Researcher: Our nanobody covers a patch of loops and a short helical stretch on a PemK/MazF family toxin, from a type II toxin-antitoxin system of an unclassified Candidatus Riflebacteria.

The target is: MTRIKRGSVVLVEVVFSSGFGAKLRPALVISTSEYNKNRGEVIVSGITSNTKQLHDGDTVISEWEKAGLKVPSLATAILQTVKKDRIQKCLGQIDELDFARIEKNISAVIGFSIADKK

The starting binder is: EVQLVESGGGLVQPGGSLRLSCAASDYLSNFAWTGWYRQAPGKGREFVAAIFSSGRTGYADSVKGRFTISRDNSKNTVYLQMNSLRAEDTAVYYCAAVLVSRVPKIYWGQGTQVTVSS

The predicted pose of the binder on its target:
């Protein structure tokens, strides 16, 4: 877990709503290095391979293979704060251009005004 | 609008080969990647192979070493060479392409049937 940072693509253990069983789901770490360093949690955006149904805030991950994903995937605006011990594996890092698009799309859904300074 | 038209499907014996083609109505360079999915009766659509604008390729584990994706940019056409075909490869094969945009856009072809039967 020593490589978890903003932009890391990770597998997170998610407990089913029934309370029985758990599933590993890919997710994107969006919290800052400072937040991640000083807390027992990180903030993640869910990743799905369900490319047939697109929702507001979804971003197609163009460079999914380089990010460590095995199939074409979407980053969603479904955000969660998760404990670090629920992160089972780091798959890779999101491409910089993909991340910029993801940030913009998430910001729009949650209503933030983000300056285009980059 | 982007249109994708598949061809080359058919009936083939186990161990045989087929080559699928996907003609795009736009330049291949306008897509982050172009590729193939397949869907067997009663099953979900599954990823098969992709070729990125860079020329890098990605394959599902079930087809690695047997299928090869390639392209001809001058003809806006992507190919899937399928060798050593097996009964479990029987499916409708769909061409897919992804435009990089603020709104996720995945384009699908109509599909071409591949049947592997003795």
């Amino acid at each position: 877990m020593t490589r978890i940072k903003r932009g890391s693509v990770v597998l997170v253990e998610v407990v089913f709503s029934s309370g029985f069983g758990a599933k590993l789901r890919p997710a994107l770490v969006i919290s800052t290095s400072e937040y991640n360093k000083n807390r027992g949690e990180v903030i993640v955006s869910g990743i799905t391979s369900n490319t047939k149904q697109l929702h507001d805030g979804d971003t197609v991950i163009s460079e999914w293979e380089k990010a460590g994903l095995k199939v074409p995937s979407l980053a969603t605006a479904i955000l969660q704060t998760v404990k670090k011990d629920r992160i089972q594996k780091c798959l890779g890092q999101i491409d910089e251009l993909d991340f910029a698009r993801i940030e913009k799309n998430i910001s729009a859904v949650i209503g933030f005004s983000i300056a285009d300074k980059k | 609008e982007v249109q994708l038209v598949e061809s080359g499907g058919g009936l083939v014996q186990p161990g045989g080969s087929l080559r699928l083609s996907c003609a795009a109505s736009d330049y291949l360079s306008n897509f982050a990647w172009t590729g193939w999915y397949r869907q067997a009766p009663g099953k979900g659509r599954e990823f098969v192979a992709a070729i990125f604008s860079s020329g890098r390729t990605g394959y599902a584990d079930s087809v690695k070493g047997r299928f090869t994706i390639s392209r001809d940019n001058s003809k806006n056409t992507v190919y899937l060479q399928m060798n050593s075909l097996r009964a479990e490869d029987t499916a409708v094969y769909y061409c897919a392409a992804v435009l990089v945009s603020r709104v996720p856009k995945i384009y699908w072809g109509q599909g071409t049937q591949v049947t592997v039967s003795s």

Numbering runs sequentially along each chain, with no antibody scheme. What does that surface offer?

Modeller: Every structure and every verdict on binding here is computed, and none is measured. The target's helical W64 and its loop residues V71 and P72 form a nonpolar patch, covered by the binder's W33, Y37, F47, A50 and F52. Nearby, binder R56 pairs with target E63 and E65, and binder D61 with target K70. CDR3 lies over the target's T51, T59 and V60.

Researcher: How does F52W/G58A/V103P fare?

Modeller: It ranks better and becomes the running best. In CDR2, F52 rests against the target's E63, W64 and E65. Tryptophan keeps the W64 and E65 contacts and hydrogen-bonds to the backbone of target S62, which phenylalanine's ring cannot do. Binder A58 adds a methyl against W64, where glycine had no steady contact. Position 103, in CDR3, has no lasting contact either way. The CDR2 gains are plausible causes, but the changes arrive together.

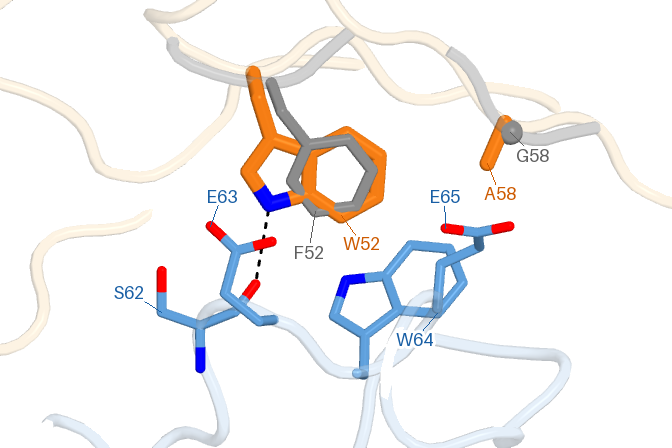
F52W and G58A beside target S62, E63, W64 and E65, with old side chains gray, new ones orange and target residues blue. Only one of the repeated predictions is pictured each time, with dashes for its possible hydrogen bonds; the text goes by what most predictions agree on, which may be fewer bonds.

Researcher: What about R56I, in CDR2?

Modeller: That variant ranks far worse, with no reliable pose. Arginine forms salt bridges with target E63 and E65, despite lying close to the positive K66. Isoleucine is short and uncharged, so losing that pairing is the likely cause.

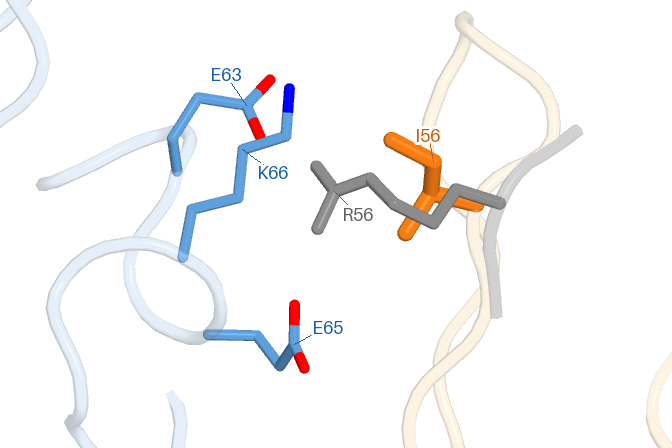
R56I laid onto the earlier pose, with target E63, E65 and K66.

Researcher: And A58Y in the same loop?

Modeller: Far worse, and the binder has no convincing placement. Alanine sits directly against target W64, so I suspect there is too little room for a tyrosine ring.

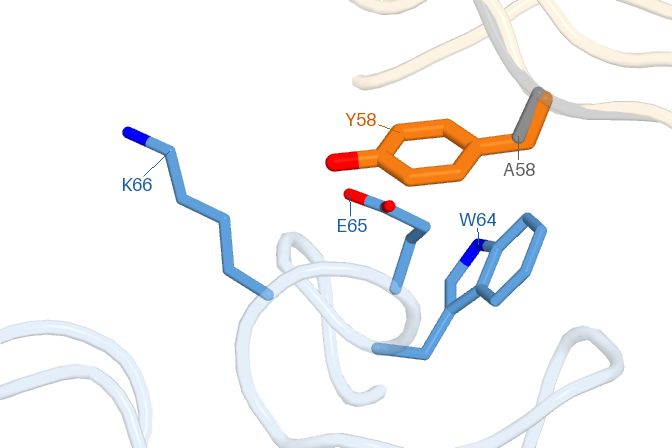
A58Y laid onto the earlier pose, near target W64, E65 and K66.

Researcher: What does W33T/W52K/R56Y do?

Modeller: It ranks far worse, leaving the pose uncertain. It removes CDR1's tryptophan from target W64 and P72, CDR2's tryptophan from W64 and E65, and the arginine from its acidic partners. Any of those losses could be enough.

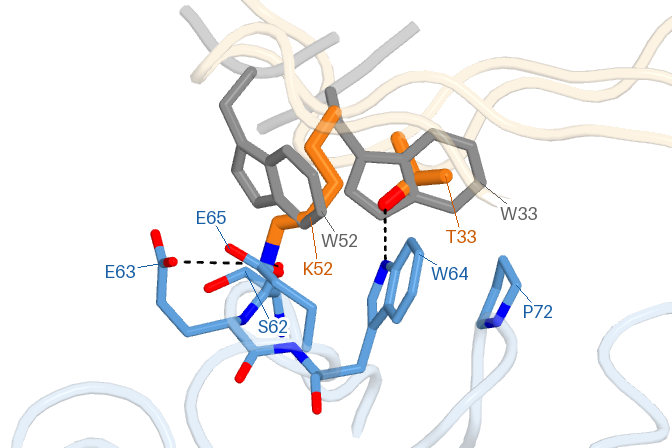
W52K and W33T with target S62, E63, W64, E65 and P72.

Researcher: How about W52D/A58N/R102N?

Modeller: The ranking is far worse, without a dependable pose. Polar groups replace two side chains that cover target W64, and aspartate would bring negative charge near E63 and E65. Those seem likelier causes than losing R102, a CDR3 residue with no steady contact.

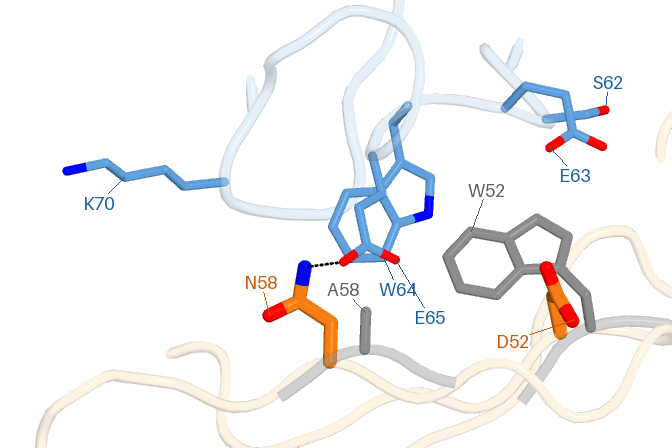
W52D and A58N with target S62, E63, W64, E65 and K70.

Researcher: Where does A50S/V100A/P104L land?

Modeller: Far worse than the running best, and no pose is trustworthy. Binder A50, in CDR2, touches target W64. In CDR3, V100 meets target V60, S62 and R101, while P104 leans on V60. The variant makes the first polar, trims the second and enlarges the third, and their effects can't be separated.

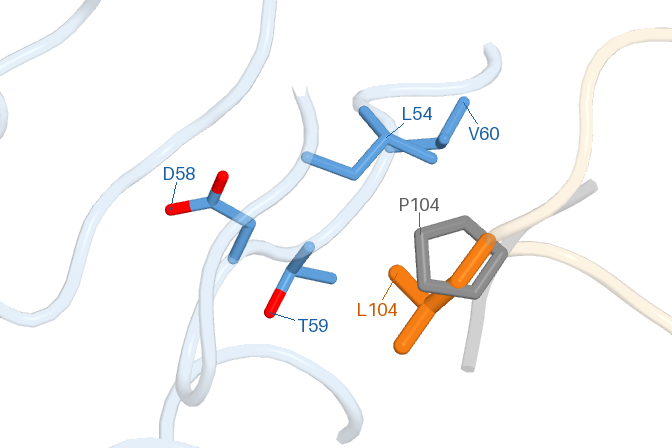
P104L laid onto the earlier pose, with target L54, D58, T59 and V60.

Researcher: What happens with N30R/W52F/A58G?

Modeller: It ranks worse. F52 touches target E63 and W64 but gives up the hydrogen bond to S62, and the binder's G58 only grazes W64 and E65. Position 30, in CDR1, stays out of steady contact. This supports the value of the original CDR2 changes as a pair, though N30R could contribute to the drop.

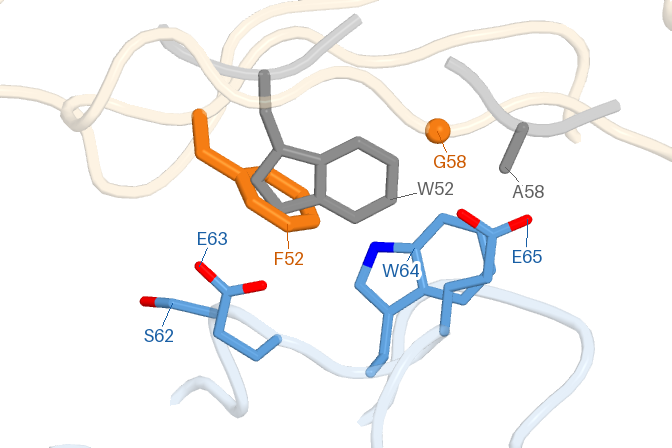
W52F and A58G beside target S62, E63, W64 and E65.

Researcher: And R56E?

Modeller: This one ranks far worse and yields no credible pose. A negative side chain now takes the place facing target E63 and E65. Repulsion probably replaces attraction, and the nearby K66 apparently cannot compensate.

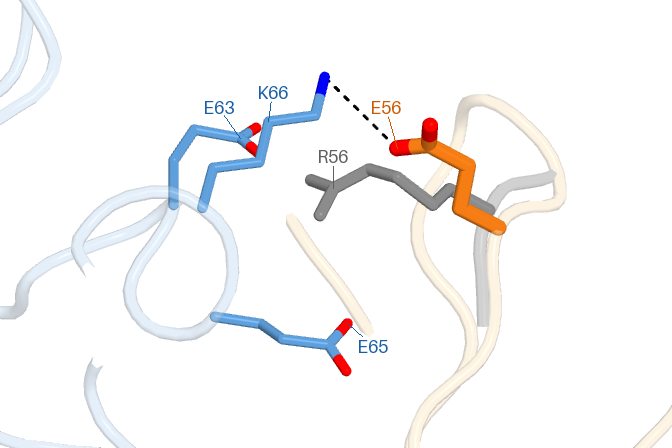
R56E with target E63, E65 and K66.

Researcher: What about P104S, in CDR3?

Modeller: It ranks better and is carried forward as the running best. Proline simply rests on target V60, whereas serine hydrogen-bonds to the backbone of target D58 and to the helical N105. Elsewhere, binder P103 gains a backbone-to-backbone hydrogen bond with V60 and a contact with target R101, and binder W33 reaches S62. This lone change earns the credit, probably by supplying donors that proline lacks and letting the loop settle differently.

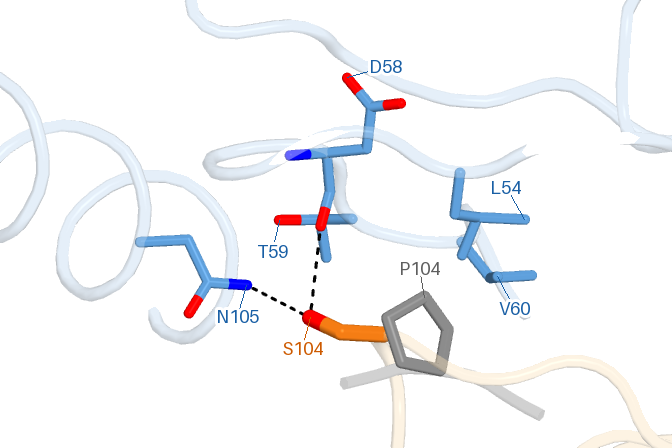
P104S with target L54, D58, T59, V60 and N105.

Researcher: From there, how does W52F/R56K/S104N compare?

Modeller: It comes out far worse. F52 loses the bond to target S62, and K56 pairs with E65 but not E63. Binder N104 bonds to the backbone of target D58 and V60 and touches T59, while the bond to N105 and P103's bond to V60 disappear. Weaker CDR2 contacts may explain the fall, but no change is isolated.

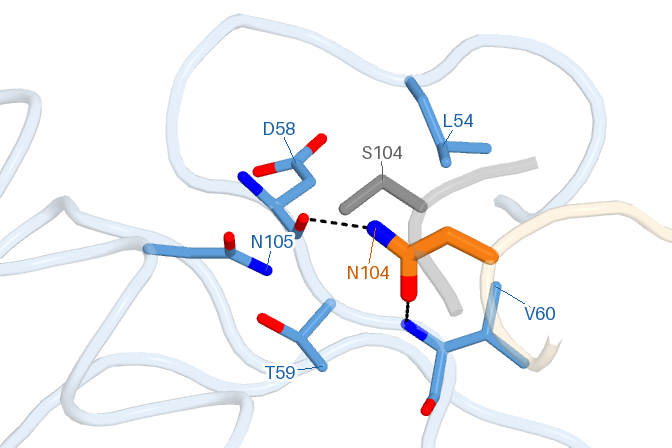
S104N with target L54, D58, T59, V60 and N105.

Researcher: And W52F/V100R/S104N?

Modeller: It ranks about the same, so the running best stays. F52 again lacks the S62 bond, R100 loses valine's faint contact with target R101, and N104 only brushes target L54 and V60. Binder P103 takes up a contact with S62 as W33 drops its own, and R56 moves away from E63 and K66. The contacts don't explain the tie, but tryptophan at 52 is evidently not indispensable.

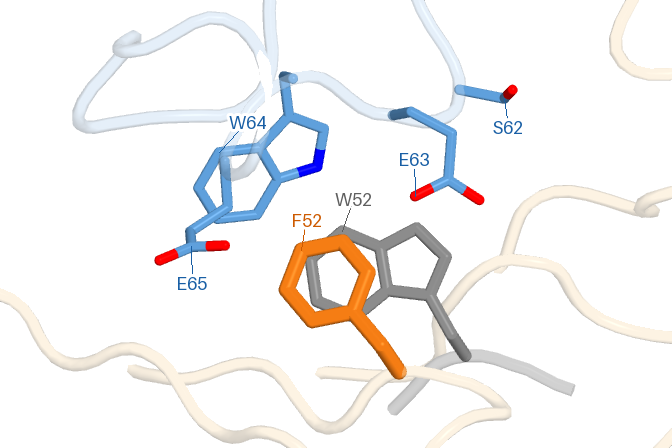
W52F beside target S62, E63, W64 and E65.

Researcher: What does A32I do, in CDR1?

Modeller: The variant ranks far worse, and its pose is unresolved. Alanine only skims target S62. A branched side chain may be hard to accommodate in this particular design, although so light a contact offers little explanation.

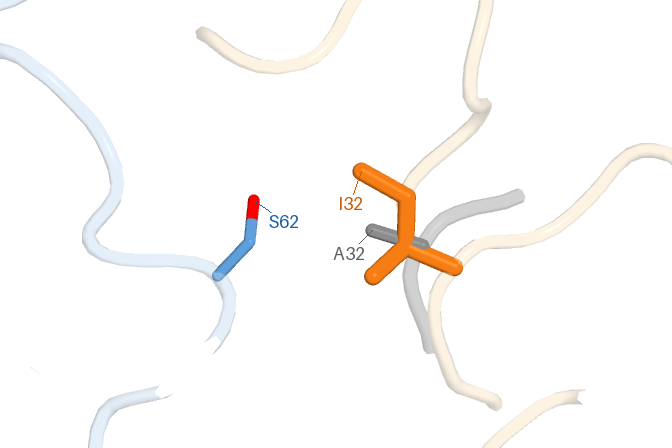
A32I beside target S62.

Researcher: How about A32L/A50I/V100I?

Modeller: Far worse, with no reliable placement. All three side chains grow, at positions facing target S62, W64 and R101 respectively. Crowding is a reasonable guess, especially where A50 already meets W64.

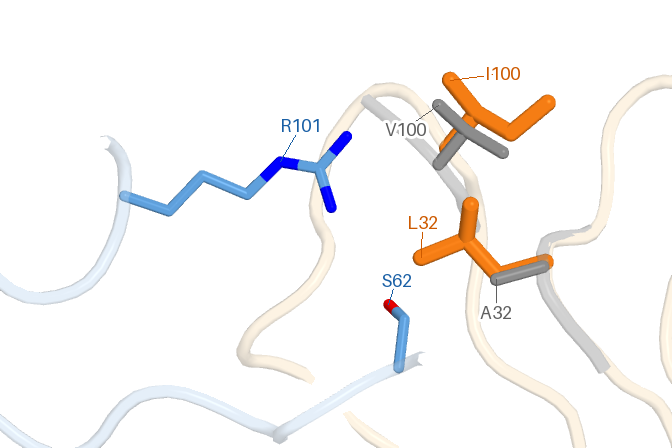
A32L and V100I laid onto the earlier pose, with target S62 and R101.

Researcher: What about W33V/W52Q/P103V?

Modeller: It ranks far worse and has no convincing pose. Both of the binder's tryptophans on target W64 are replaced, along with the proline against target R101. The lost aromatic surface is my main suspect, since valine at 103 is compatible with the starting pose.

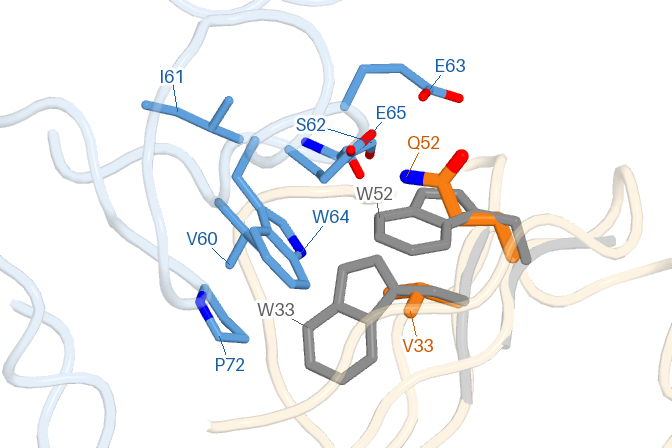
W33V and W52Q laid onto the earlier pose, with target residues including S62, W64, E65 and P72.

Researcher: And R56K alone?

Modeller: It ranks worse. Lysine keeps a salt bridge to target E63 but loses E65 and the contact with K66. Charge alone seems insufficient: arginine's broad guanidinium group can span both glutamates, while lysine here reaches one.

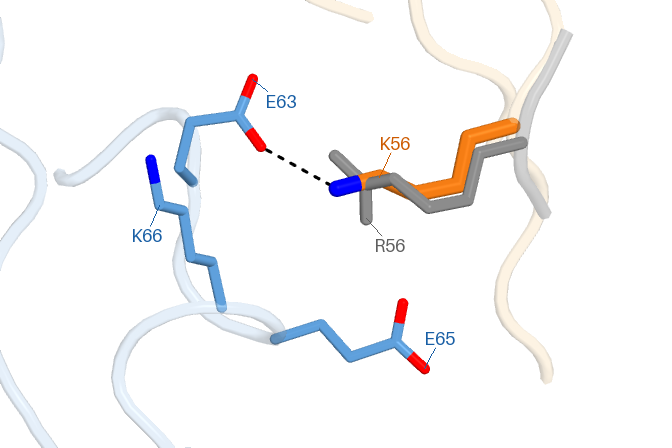
R56K with target E63, E65 and K66.

Researcher: How does I106F fare, in CDR3?

Modeller: It ranks about level and is not kept. Phenylalanine retains target T51 and V60 and trades L54 for P72 and L74. Meanwhile, binder Y37 loses a hydrogen bond to T51, and S104 loses its bonds to target D58 and N105. The wider nonpolar contact may just offset those losses.

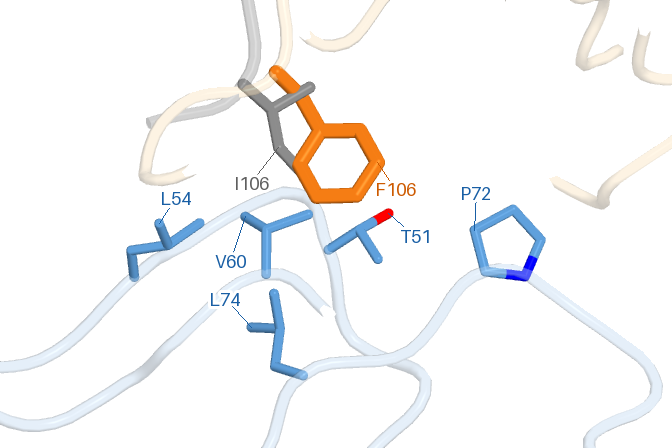
I106F with target T51, L54, V60, P72 and L74.

Researcher: What about A32I/L99H/S104N?

Modeller: That ranks better and becomes the running best. I32 sits against target S62 more fully than alanine does. N104 bonds to the backbone of target D58 and V60 and touches T59, giving up N105. Position 99, in CDR3, has no steady contact before or after, while binder V98 and P103 lose their links to V60. Since A32I alone ranks far worse, its effect appears to depend on the accompanying changes, and none can be credited individually.

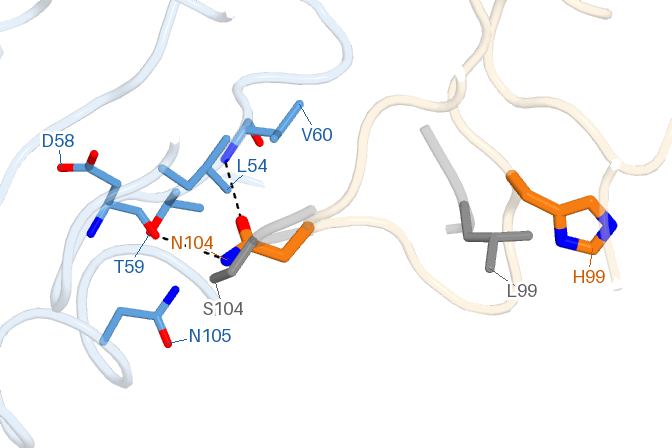
S104N and L99H, with target L54, D58, T59, V60 and N105.

Researcher: Which design is best overall?

Modeller: That last variant, carrying A32I/F52W/G58A/L99H/V103P/P104N relative to the start. It ranks far better than the starting design, and its predicted interface is moderately confident.

Its sequence is: EVQLVESGGGLVQPGGSLRLSCAASDYLSNFIWTGWYRQAPGKGREFVAAIWSSGRTAYADSVKGRFTISRDNSKNTVYLQMNSLRAEDTAVYYCAAVHVSRPNKIYWGQGTQVTVSS

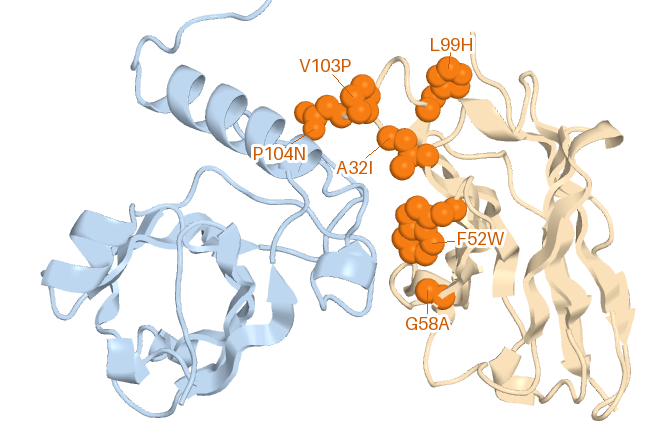
The final complex, with the target pale blue, the binder pale orange and side chains that differ from the start as orange spheres.

Researcher: So what does this target want from a binder?

Modeller: The predictions favor aromatic cover for the target's W64, V71 and P72, supplied by binder W33, Y37, F47 and W52, with small alanines at 50 and 58 beside W64. Phenylalanine can serve at 52 in some combinations. Arginine is the preferred residue at binder 56, facing target E63 and E65, while framework D61 keeps its pairing with target K70.

In CDR3, they favor serine or, in the right company, asparagine at 104 to bond with the target backbone around D58. A nonpolar residue at 106 suits target T51 and V60. They argue against a neutral or acidic residue at binder 56, a large ring at 58, stripping the aromatics from target W64, and enlarging binder position 32 on its own.